Side-chain replacements in a minibinder against Streptomyces cysteine dioxygenase

The target is cysteine dioxygenase type I from Streptomyces.

Target sequence: MNSDSDLQIAGDLLEVQHLLRPAREHPATVAEFVGLARSIAGDRSRWAPLVQYDATTRWYHRLLSVPPTPGSARAGETPLGYDVWLLSWIPGQGSGLHDHGLSSGVLTVLDGELTERTDRGKRTLGPGAQRVFAPGYVHEVVNDSLEPAVSLHIYYPGLTDMPMHSAQCAPAEATV

Starting binder sequence: GKTLNERIVDLIFLIQETLKEEGKREELKEFVILYVETIHRPYEEILEAPKEFFREQGYEVNL

This is the structural model for those sequences.
């Protein structure tokens, strides 16, 4: 009767929204990270005043960096921390095709809309939409709209020594 | 004084908001294409190309 184990699906979160739980200090499951993201998204005062834009690349800002806590890992998992990032996207900005390495991720759109592209097609994500990504999931996220967008990204485990998405090295970069 | 990055962002949003308010959706799409084509160039070109685009649409540019 462990309902949070039933939320281990990559992709669309609509099927599992009814299983969301309030965030706790050290989330350990996909459902808990989804809940944390929704908690932050629902309180605009935590993020909206911080939003800035970069002229050439996505703007990003780390809201939280939580290291692993000894003894917080669930049976069968390594101790995990997590990072929470706030991103903005001027129309036309994108991540390039990439994966998230060893981390799982939760993407939540806060304002505007983003397009996710994969080898299976594309998906438009409006405000409140969430996507969950397993390690190694390959996709591209781009603002194909005509309005700026803002998104929240959680990575677990956290990669405190690596920039989120490595946007500076995006595959769309032309060589000199 | 604003940084060059801030000036470029301000210009991009000025163009976008102006074209949106005037219902010039096709011109806004053309601007996004121009922006994507220029963001890998030196910052001075990223500033000047949007200015030229805006003038071609009939607007004054004071930046």
């Amino acid at each position: 009767m462990n309902s949070d184990s039933d939320l281990q699906i990559a992709g669309d979160l609509l099927e599992v929204q009814h299983l969301l739980r309030p965030a706790r200090e050290h989330p350990a499951t996909v459902a808990e990270f989804v809940g944390l993201a929704r908690s932050i998204a629902g309180d605009r005062s935590r993020w909206a005043p911080l939003v800035q834009y970069d002229a050439t690349t996505r703007w990003y800002h780390r809201l939280l960096s939580v290291p692993p806590t000894p003894g917080s890992a669930r049976a069968g998992e390594t101790p995990l921390g997590y990072d929470v990032w706030l991103l903005s996207w001027i129309p036309g900005q994108g991540s390039g095709l990439h994966d998230h390495g060893l981390s799982s991720g939760v993407l939540t759109v806060l304002d505007g809309e983003l397009t996710e592209r994969t080898d299976r097609g594309k998906r438009t994500l409006g405000p409140g939409a969430q996507r969950v990504f397993a390690p190694g999931y390959v996709h591209e996220v781009v603002n194909d709209s005509l309005e700026p967008a803002v998104s929240l990204h959680i990575y677990y485990p956290g990669l405190t020594d690596m920039p989120m998405h490595s946007a500076q090295c995006a595959p769309a970069e032309a060589t000199v | 004084g604003k940084t060059l990055n801030e000036r470029i962002v301000d210009l991009i949003f000025l163009i976008q908001e102006t074209l949106k308010e005037e219902g010039k959706r096709e011109e806004l799409k053309e601007f996004v294409i121009l922006y994507v084509e220029t963001i890998h160039r030196p910052y001075e070109e990223i500033l000047e190309a949007p200015k030229e685009f805006f003038r071609e649409q009939g607007y004054e540019v004071n930046l």

All structures, and all effects judged from their interfaces, are computed predictions rather than measurements.

1. With Q16L, in the binder's first helix, predicted affinity increases over the starting design. Both side chains rest against target P91, but leucine offers the proline ring a wholly nonpolar surface, which probably suits it better than an amide does. Elsewhere, binder I39 gains contact with target T56, and binder E17 no longer sits close to the like charge of target E147. This variant becomes the reference, the design on which further replacements are made and against which they are compared.

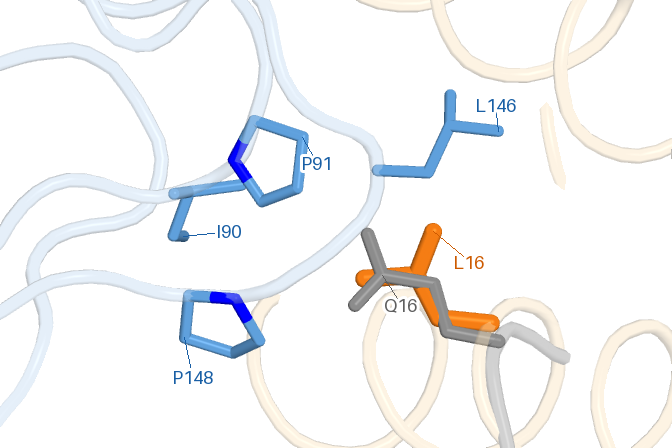
Q16L is shown with target I90, P91, L146 and P148, with the old side chain in gray, the new one in orange and the target residues in blue. Dashes in these pictures mark polar contacts in a single prediction; the text goes by what most predictions agree on, which may be fewer bonds.

2. The V36I variant, altered in the second helix, is expected to be a weaker binder. Isoleucine lies against target G92 just as valine does, so the contacts give no clear cause. Because glycine has no side chain, the binder approaches the target backbone here, and there may be little room for an extra carbon. Valine stays.

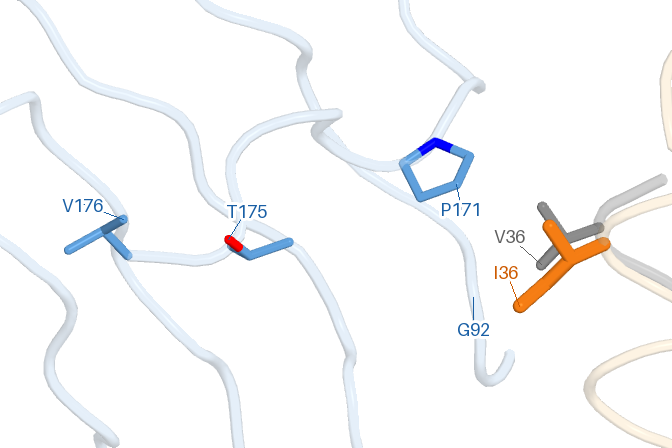
V36I is shown with target G92, P171, T175 and V176.

3. When V9L is made in the first helix, the modelled interface deteriorates. Valine touches target Y53, D54 and A55, whereas leucine misses D54, and binder I12 trades its contact with target I90 for one with A55. The longer side chain plausibly disturbs how this face of the helix is seated, and it is not kept.

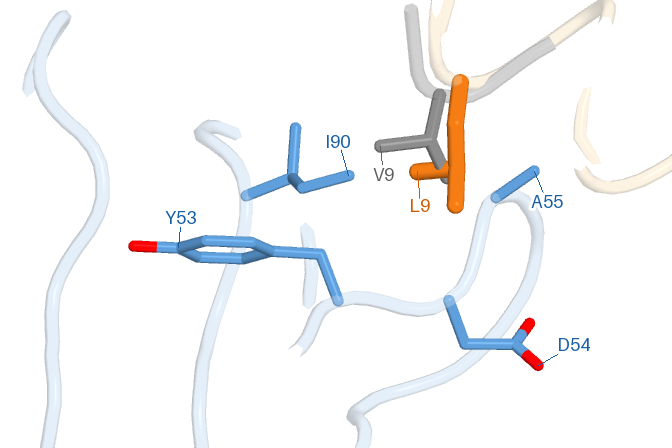
V9L appears beside target Y53, D54, A55 and I90.

4. V36H, in the second helix, comes out far behind in the prediction. Histidine forms a hydrogen bond to the backbone of target G92 in place of valine's packing, and binder I12 loses target I90. Taken with V36I, this suggests that the site prefers a compact side chain and that a new hydrogen bond does not pay for the added bulk. The reference is unchanged.

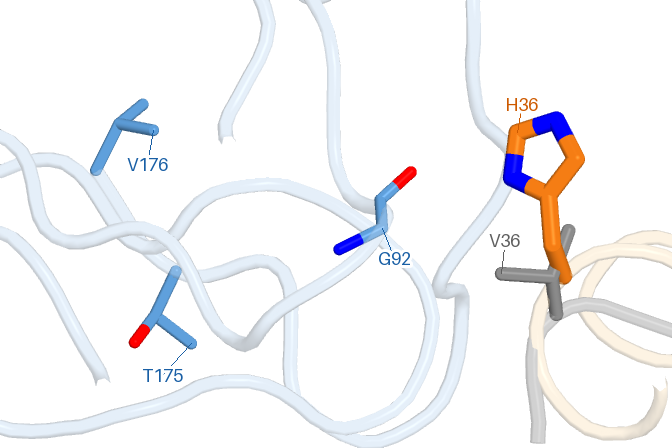
V36H is drawn with target G92, T175 and V176.

5. For N5P, early in the first helix, predicted binding is weaker. Asparagine hydrogen-bonds to the backbone of target A55, while proline makes no lasting contact, and binder I12 again parts from target I90. Proline cannot donate a hydrogen bond and also constrains the backbone, either of which could contribute. Asparagine is retained.

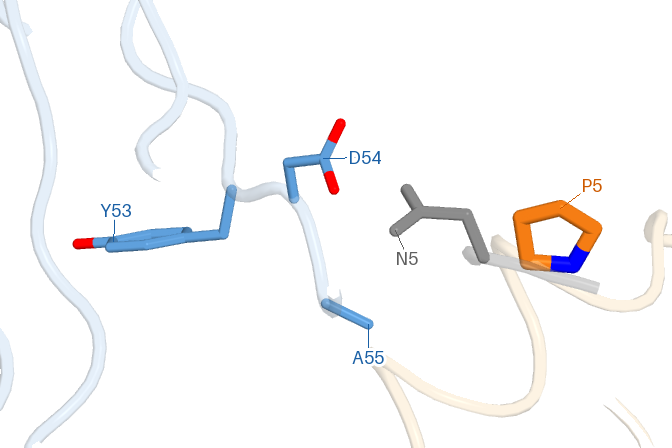
N5P is shown alongside target Y53, D54 and A55.

6. The second-helix replacement Y35H decreases predicted affinity sharply and is discarded. Tyrosine spans two target loops, hydrogen-bonding to the A55 backbone and to Q93 while leaning on A55 and I90. Histidine preserves only the bond to target A55. Its smaller, more polar ring apparently lacks the reach and surface to engage both loops.

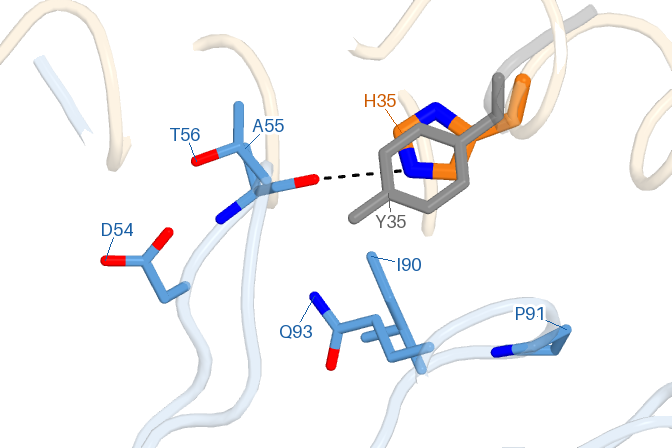
Y35H is shown among target D54, A55, T56, I90, P91 and Q93.

7. With H40G, in the loop after the second helix, the modelled interface deteriorates greatly. Histidine only grazes target Q168, and glycine has no persistent partner. Yet the binder shifts on the target, so that its I12 leaves target I90 and its R25 and K29 leave target L146. The flexibility of glycine may loosen a segment that helps position the helices, which would give this residue more importance than its faint contact implies. Histidine stays.

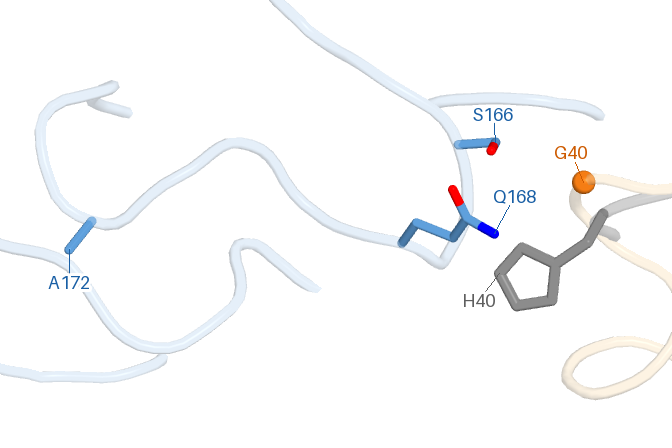
H40G appears with target S166, Q168 and A172.

8. A variant combining I12Y and F13L in the first helix is expected to be a much weaker binder. In the reference, I12 meets target I90, and F13 lies against target Y53, I90 and P148. The variant cannot be placed reliably on the target, so its contacts are unknown. Enlarging one side chain while shrinking its neighbour may spoil the fit to this hydrophobic patch, but neither replacement can be blamed alone. Both are dropped.

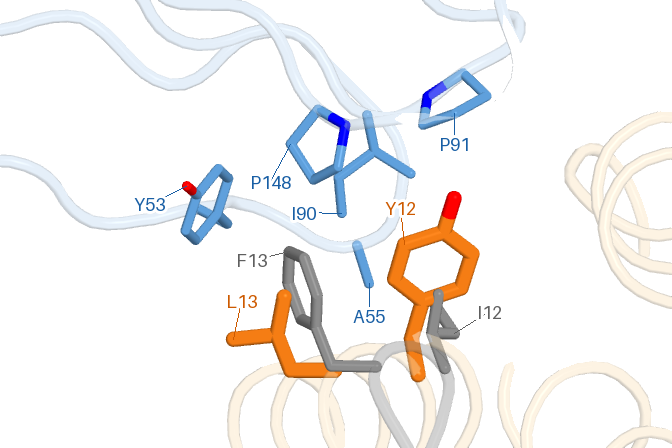
I12Y and F13L are shown with target Y53, A55, I90, P91 and P148.

9. Pairing V32I in the second helix with H40A in the following loop makes predicted binding far weaker. Binder V32 ordinarily contacts target P91 and L146, and binder H40 brushes target Q168, but the variant yields no trustworthy arrangement to compare with these. Crowding at position 32 and removal of the histidine are both possible causes, the latter consistent with H40G. Neither replacement is carried forward.

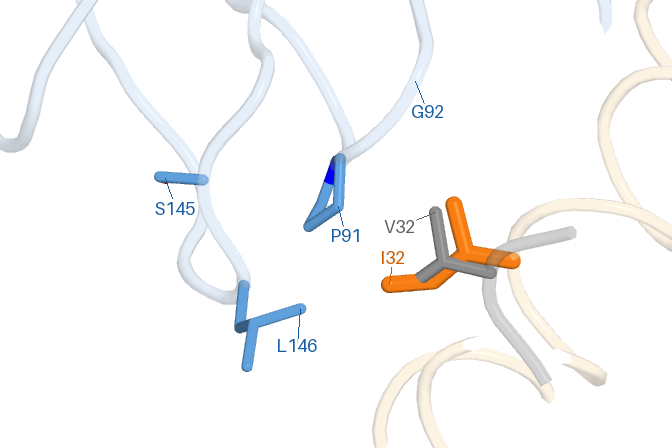
V32I is drawn with target P91, G92, S145 and L146.

10. Predicted affinity decreases greatly with R25L, in the second helix. Arginine lies against target L146, presumably through the hydrocarbon part of its side chain. Leucine fails to hold that contact, and binder I12 also loses target I90. A hydrophobic residue evidently need not engage a hydrophobic partner nearby, and arginine is kept.

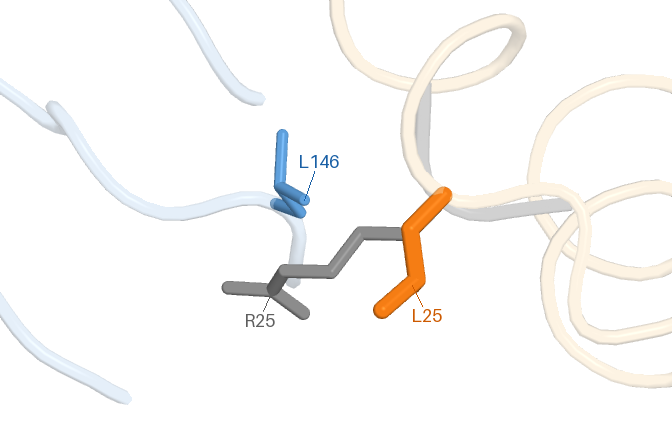
R25L is shown with target L146.

11. R25V, at the same position, comes out about level with the reference in the prediction. Valine only skims target L146, but the other contacts survive. Arginine itself therefore seems dispensable, and the cost of leucine may arise from its particular shape or the accompanying disturbance at binder I12. Valine offers no gain and is not adopted.

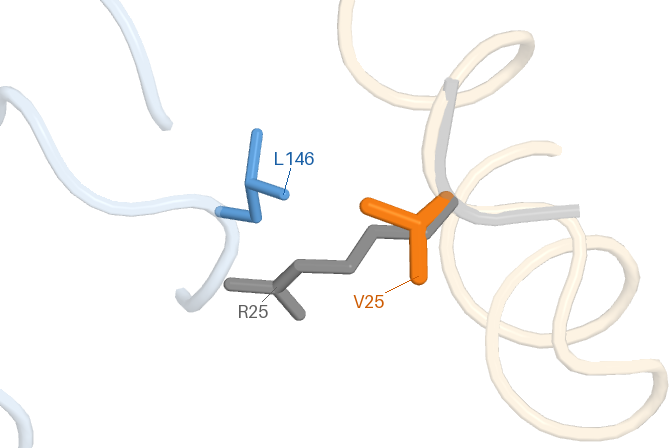
R25V is shown with target L146.

12. The L28Q variant, also changed in the second helix, is expected to be a stronger binder. Glutamine maintains leucine's contact with target L146. Farther away, binder N5 gains a hydrogen bond to the backbone of target Y53, while binder V9 loses target D54. Glutamine may suit a partly exposed site, packing through its methylene groups while its amide faces water, although the benefit could equally come from the distant hydrogen bond. The reference now carries Q16L and L28Q.

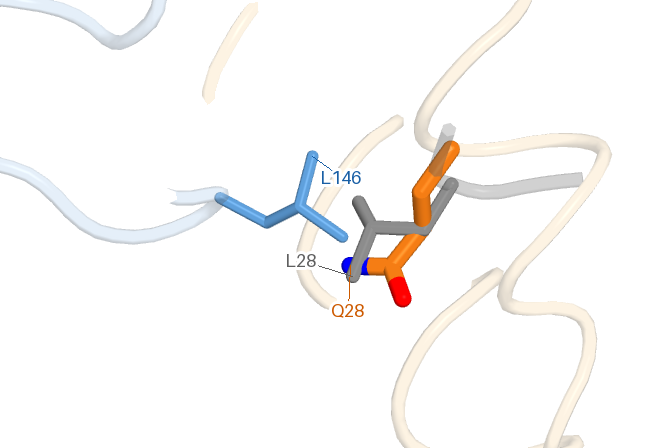
L28Q appears beside target L146.

13. With I39V at the end of the second helix and Y43F in the third, the modelled interface deteriorates. Isoleucine lightly touches target A55 and T56, and valine settles against T56, but phenylalanine gives up the contact that tyrosine makes with that same threonine. The loss at position 43 may outweigh the gain at 39, though the two effects are not separated. The pair is set aside.

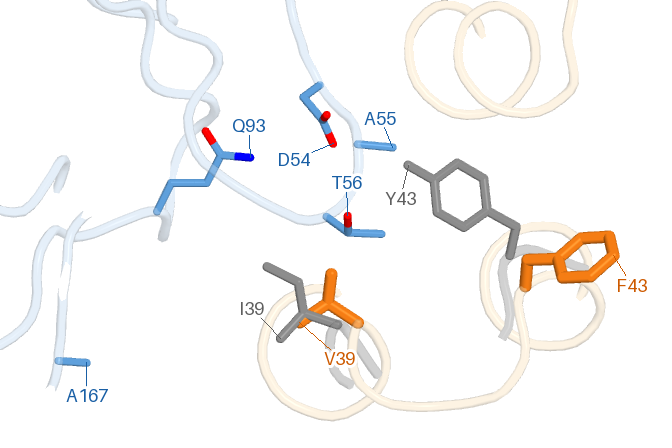
I39V and Y43F are shown with target D54, A55, T56, Q93 and A167.

14. R41K in the loop and Y43K in the third helix together make predicted binding stronger. Neither arginine nor lysine at position 41 engages the target steadily, while K43 preserves tyrosine's contact with target T56, so that contact needs no aromatic ring. The only other difference is that binder E17 again approaches target E147, which should be repulsive. The contacts thus do not explain the gain, and neither replacement can take sole credit. Both join the reference.

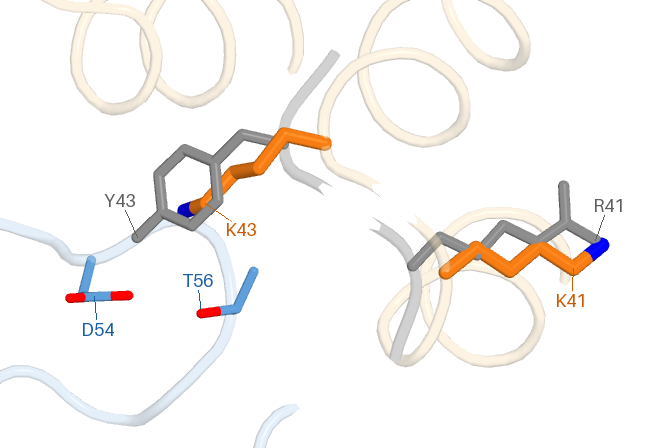
R41K and Y43K are drawn with target D54 and T56.

15. Combining I39Q in the second helix with L63F at the binder's C-terminus leaves predicted affinity essentially unchanged. Isoleucine's packing against target T56 gives way to glancing contacts with target A55, T56, G92 and Q93, and binder K20 no longer packs against target E147. Position 63 has no stable partner in either form. Unless opposing effects cancel, both positions appear tolerant. The reference stands.

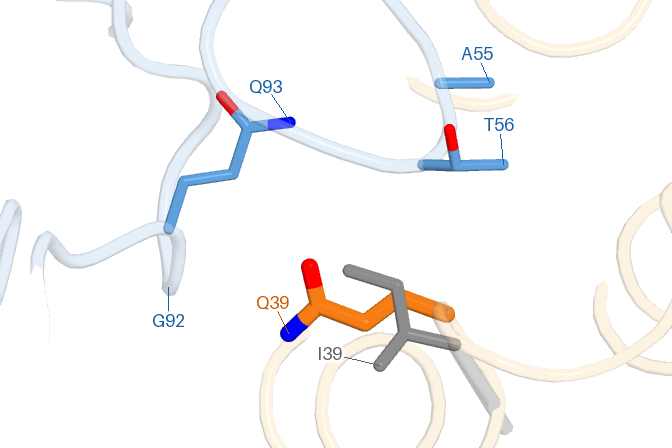
I39Q is shown among target A55, T56, G92 and Q93.

16. The first-helix pair I12Y and F13M comes out far behind in the prediction. Tyrosine retains target I90 and adds both packing and a backbone hydrogen bond at target P91. Methionine keeps target I90 and P148 but loses phenylalanine's contact with target Y53. The new contacts do not rescue the variant, nor does the separation of binder E17 from target E147. Lost aromatic packing may be responsible, but both variants that replace F13 also contain I12Y, so the bulky tyrosine is just as plausible a cause. Neither replacement is kept.

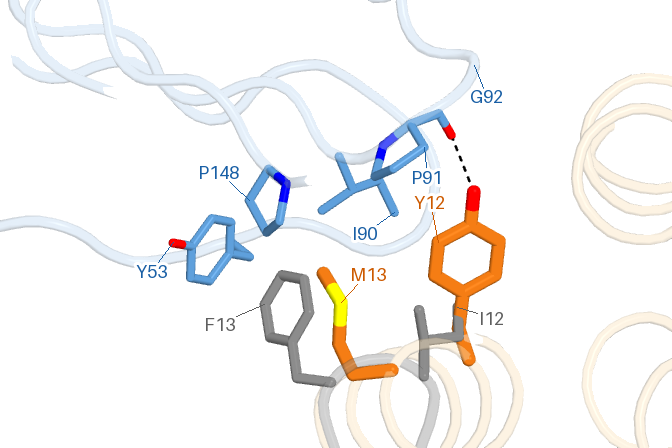
I12Y and F13M appear with target Y53, I90, P91, G92 and P148.

17. With I39K, in the second helix, the modelled interface is about as good as before. Isoleucine rests on target T56, whereas lysine makes only marginal contact with target A55, T56 and G92. As with glutamine, a flexible polar side chain is accommodated, which suggests that packing at this position contributes little. Isoleucine remains.

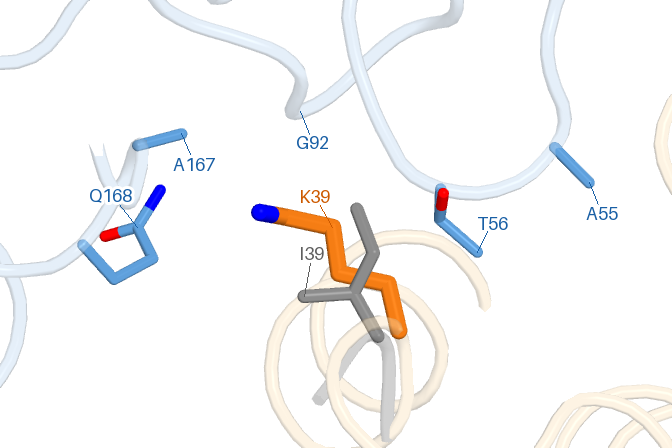
I39K is shown with target A55, T56, G92, A167 and Q168, with the old binder superimposed on the new pose.

The best design overall is variant 14, which carries Q16L, L28Q, R41K and Y43K. It comes out far ahead of the starting design in the prediction, and its interface is modelled with confidence.

Final binder sequence: GKTLNERIVDLIFLILETLKEEGKREEQKEFVILYVETIHKPKEEILEAPKEFFREQGYEVNL

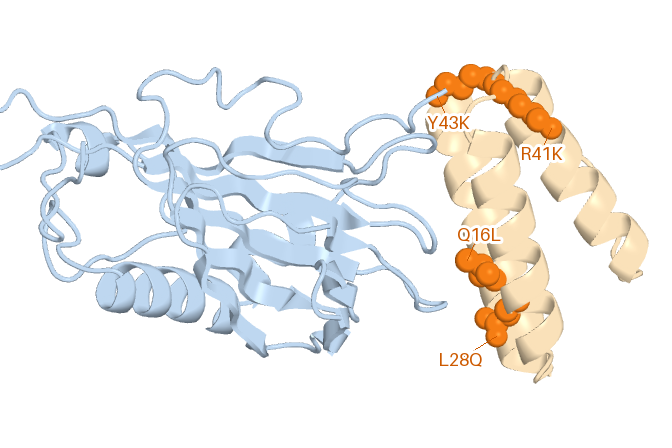
The whole final complex is shown with the target in pale blue, the binder in pale orange and the side chains that differ from the start as orange spheres.

The predictions favor a binder that covers the nonpolar surfaces of this target's loops and anchors itself with hydrogen bonds to their backbone. On the binder's first helix, this means an asparagine at 5 to bond with the backbone of target Y53 and A55, and a compact valine at 9 against the same residues. Isoleucine at 12 and phenylalanine at 13 are favored as a pair over the patch formed by target Y53, I90 and P148, as is a nonpolar leucine at 16 on target P91. On the second helix, the preferred residues are a tyrosine at 35 that bridges target A55, I90 and Q93, a small valine at 36 against target G92, and glutamine rather than leucine at 28 beside target L146. Valine at 32 and the lysines at 41 and 43, the latter touching target T56, are supported only by paired replacements.

Binder position 39 accepts polar side chains, and position 25 accepts valine but not leucine. The predictions disfavor added bulk at 9 or 36, proline at 5, histidine at 35, glycine at 40, and tyrosine at 12 combined with loss of the aromatic ring at 13. Many of the variants with weaker predicted binding also separate binder I12 from target I90, and on the whole the predictions favor preserving the existing fit over gaining a hydrogen bond through a larger side chain.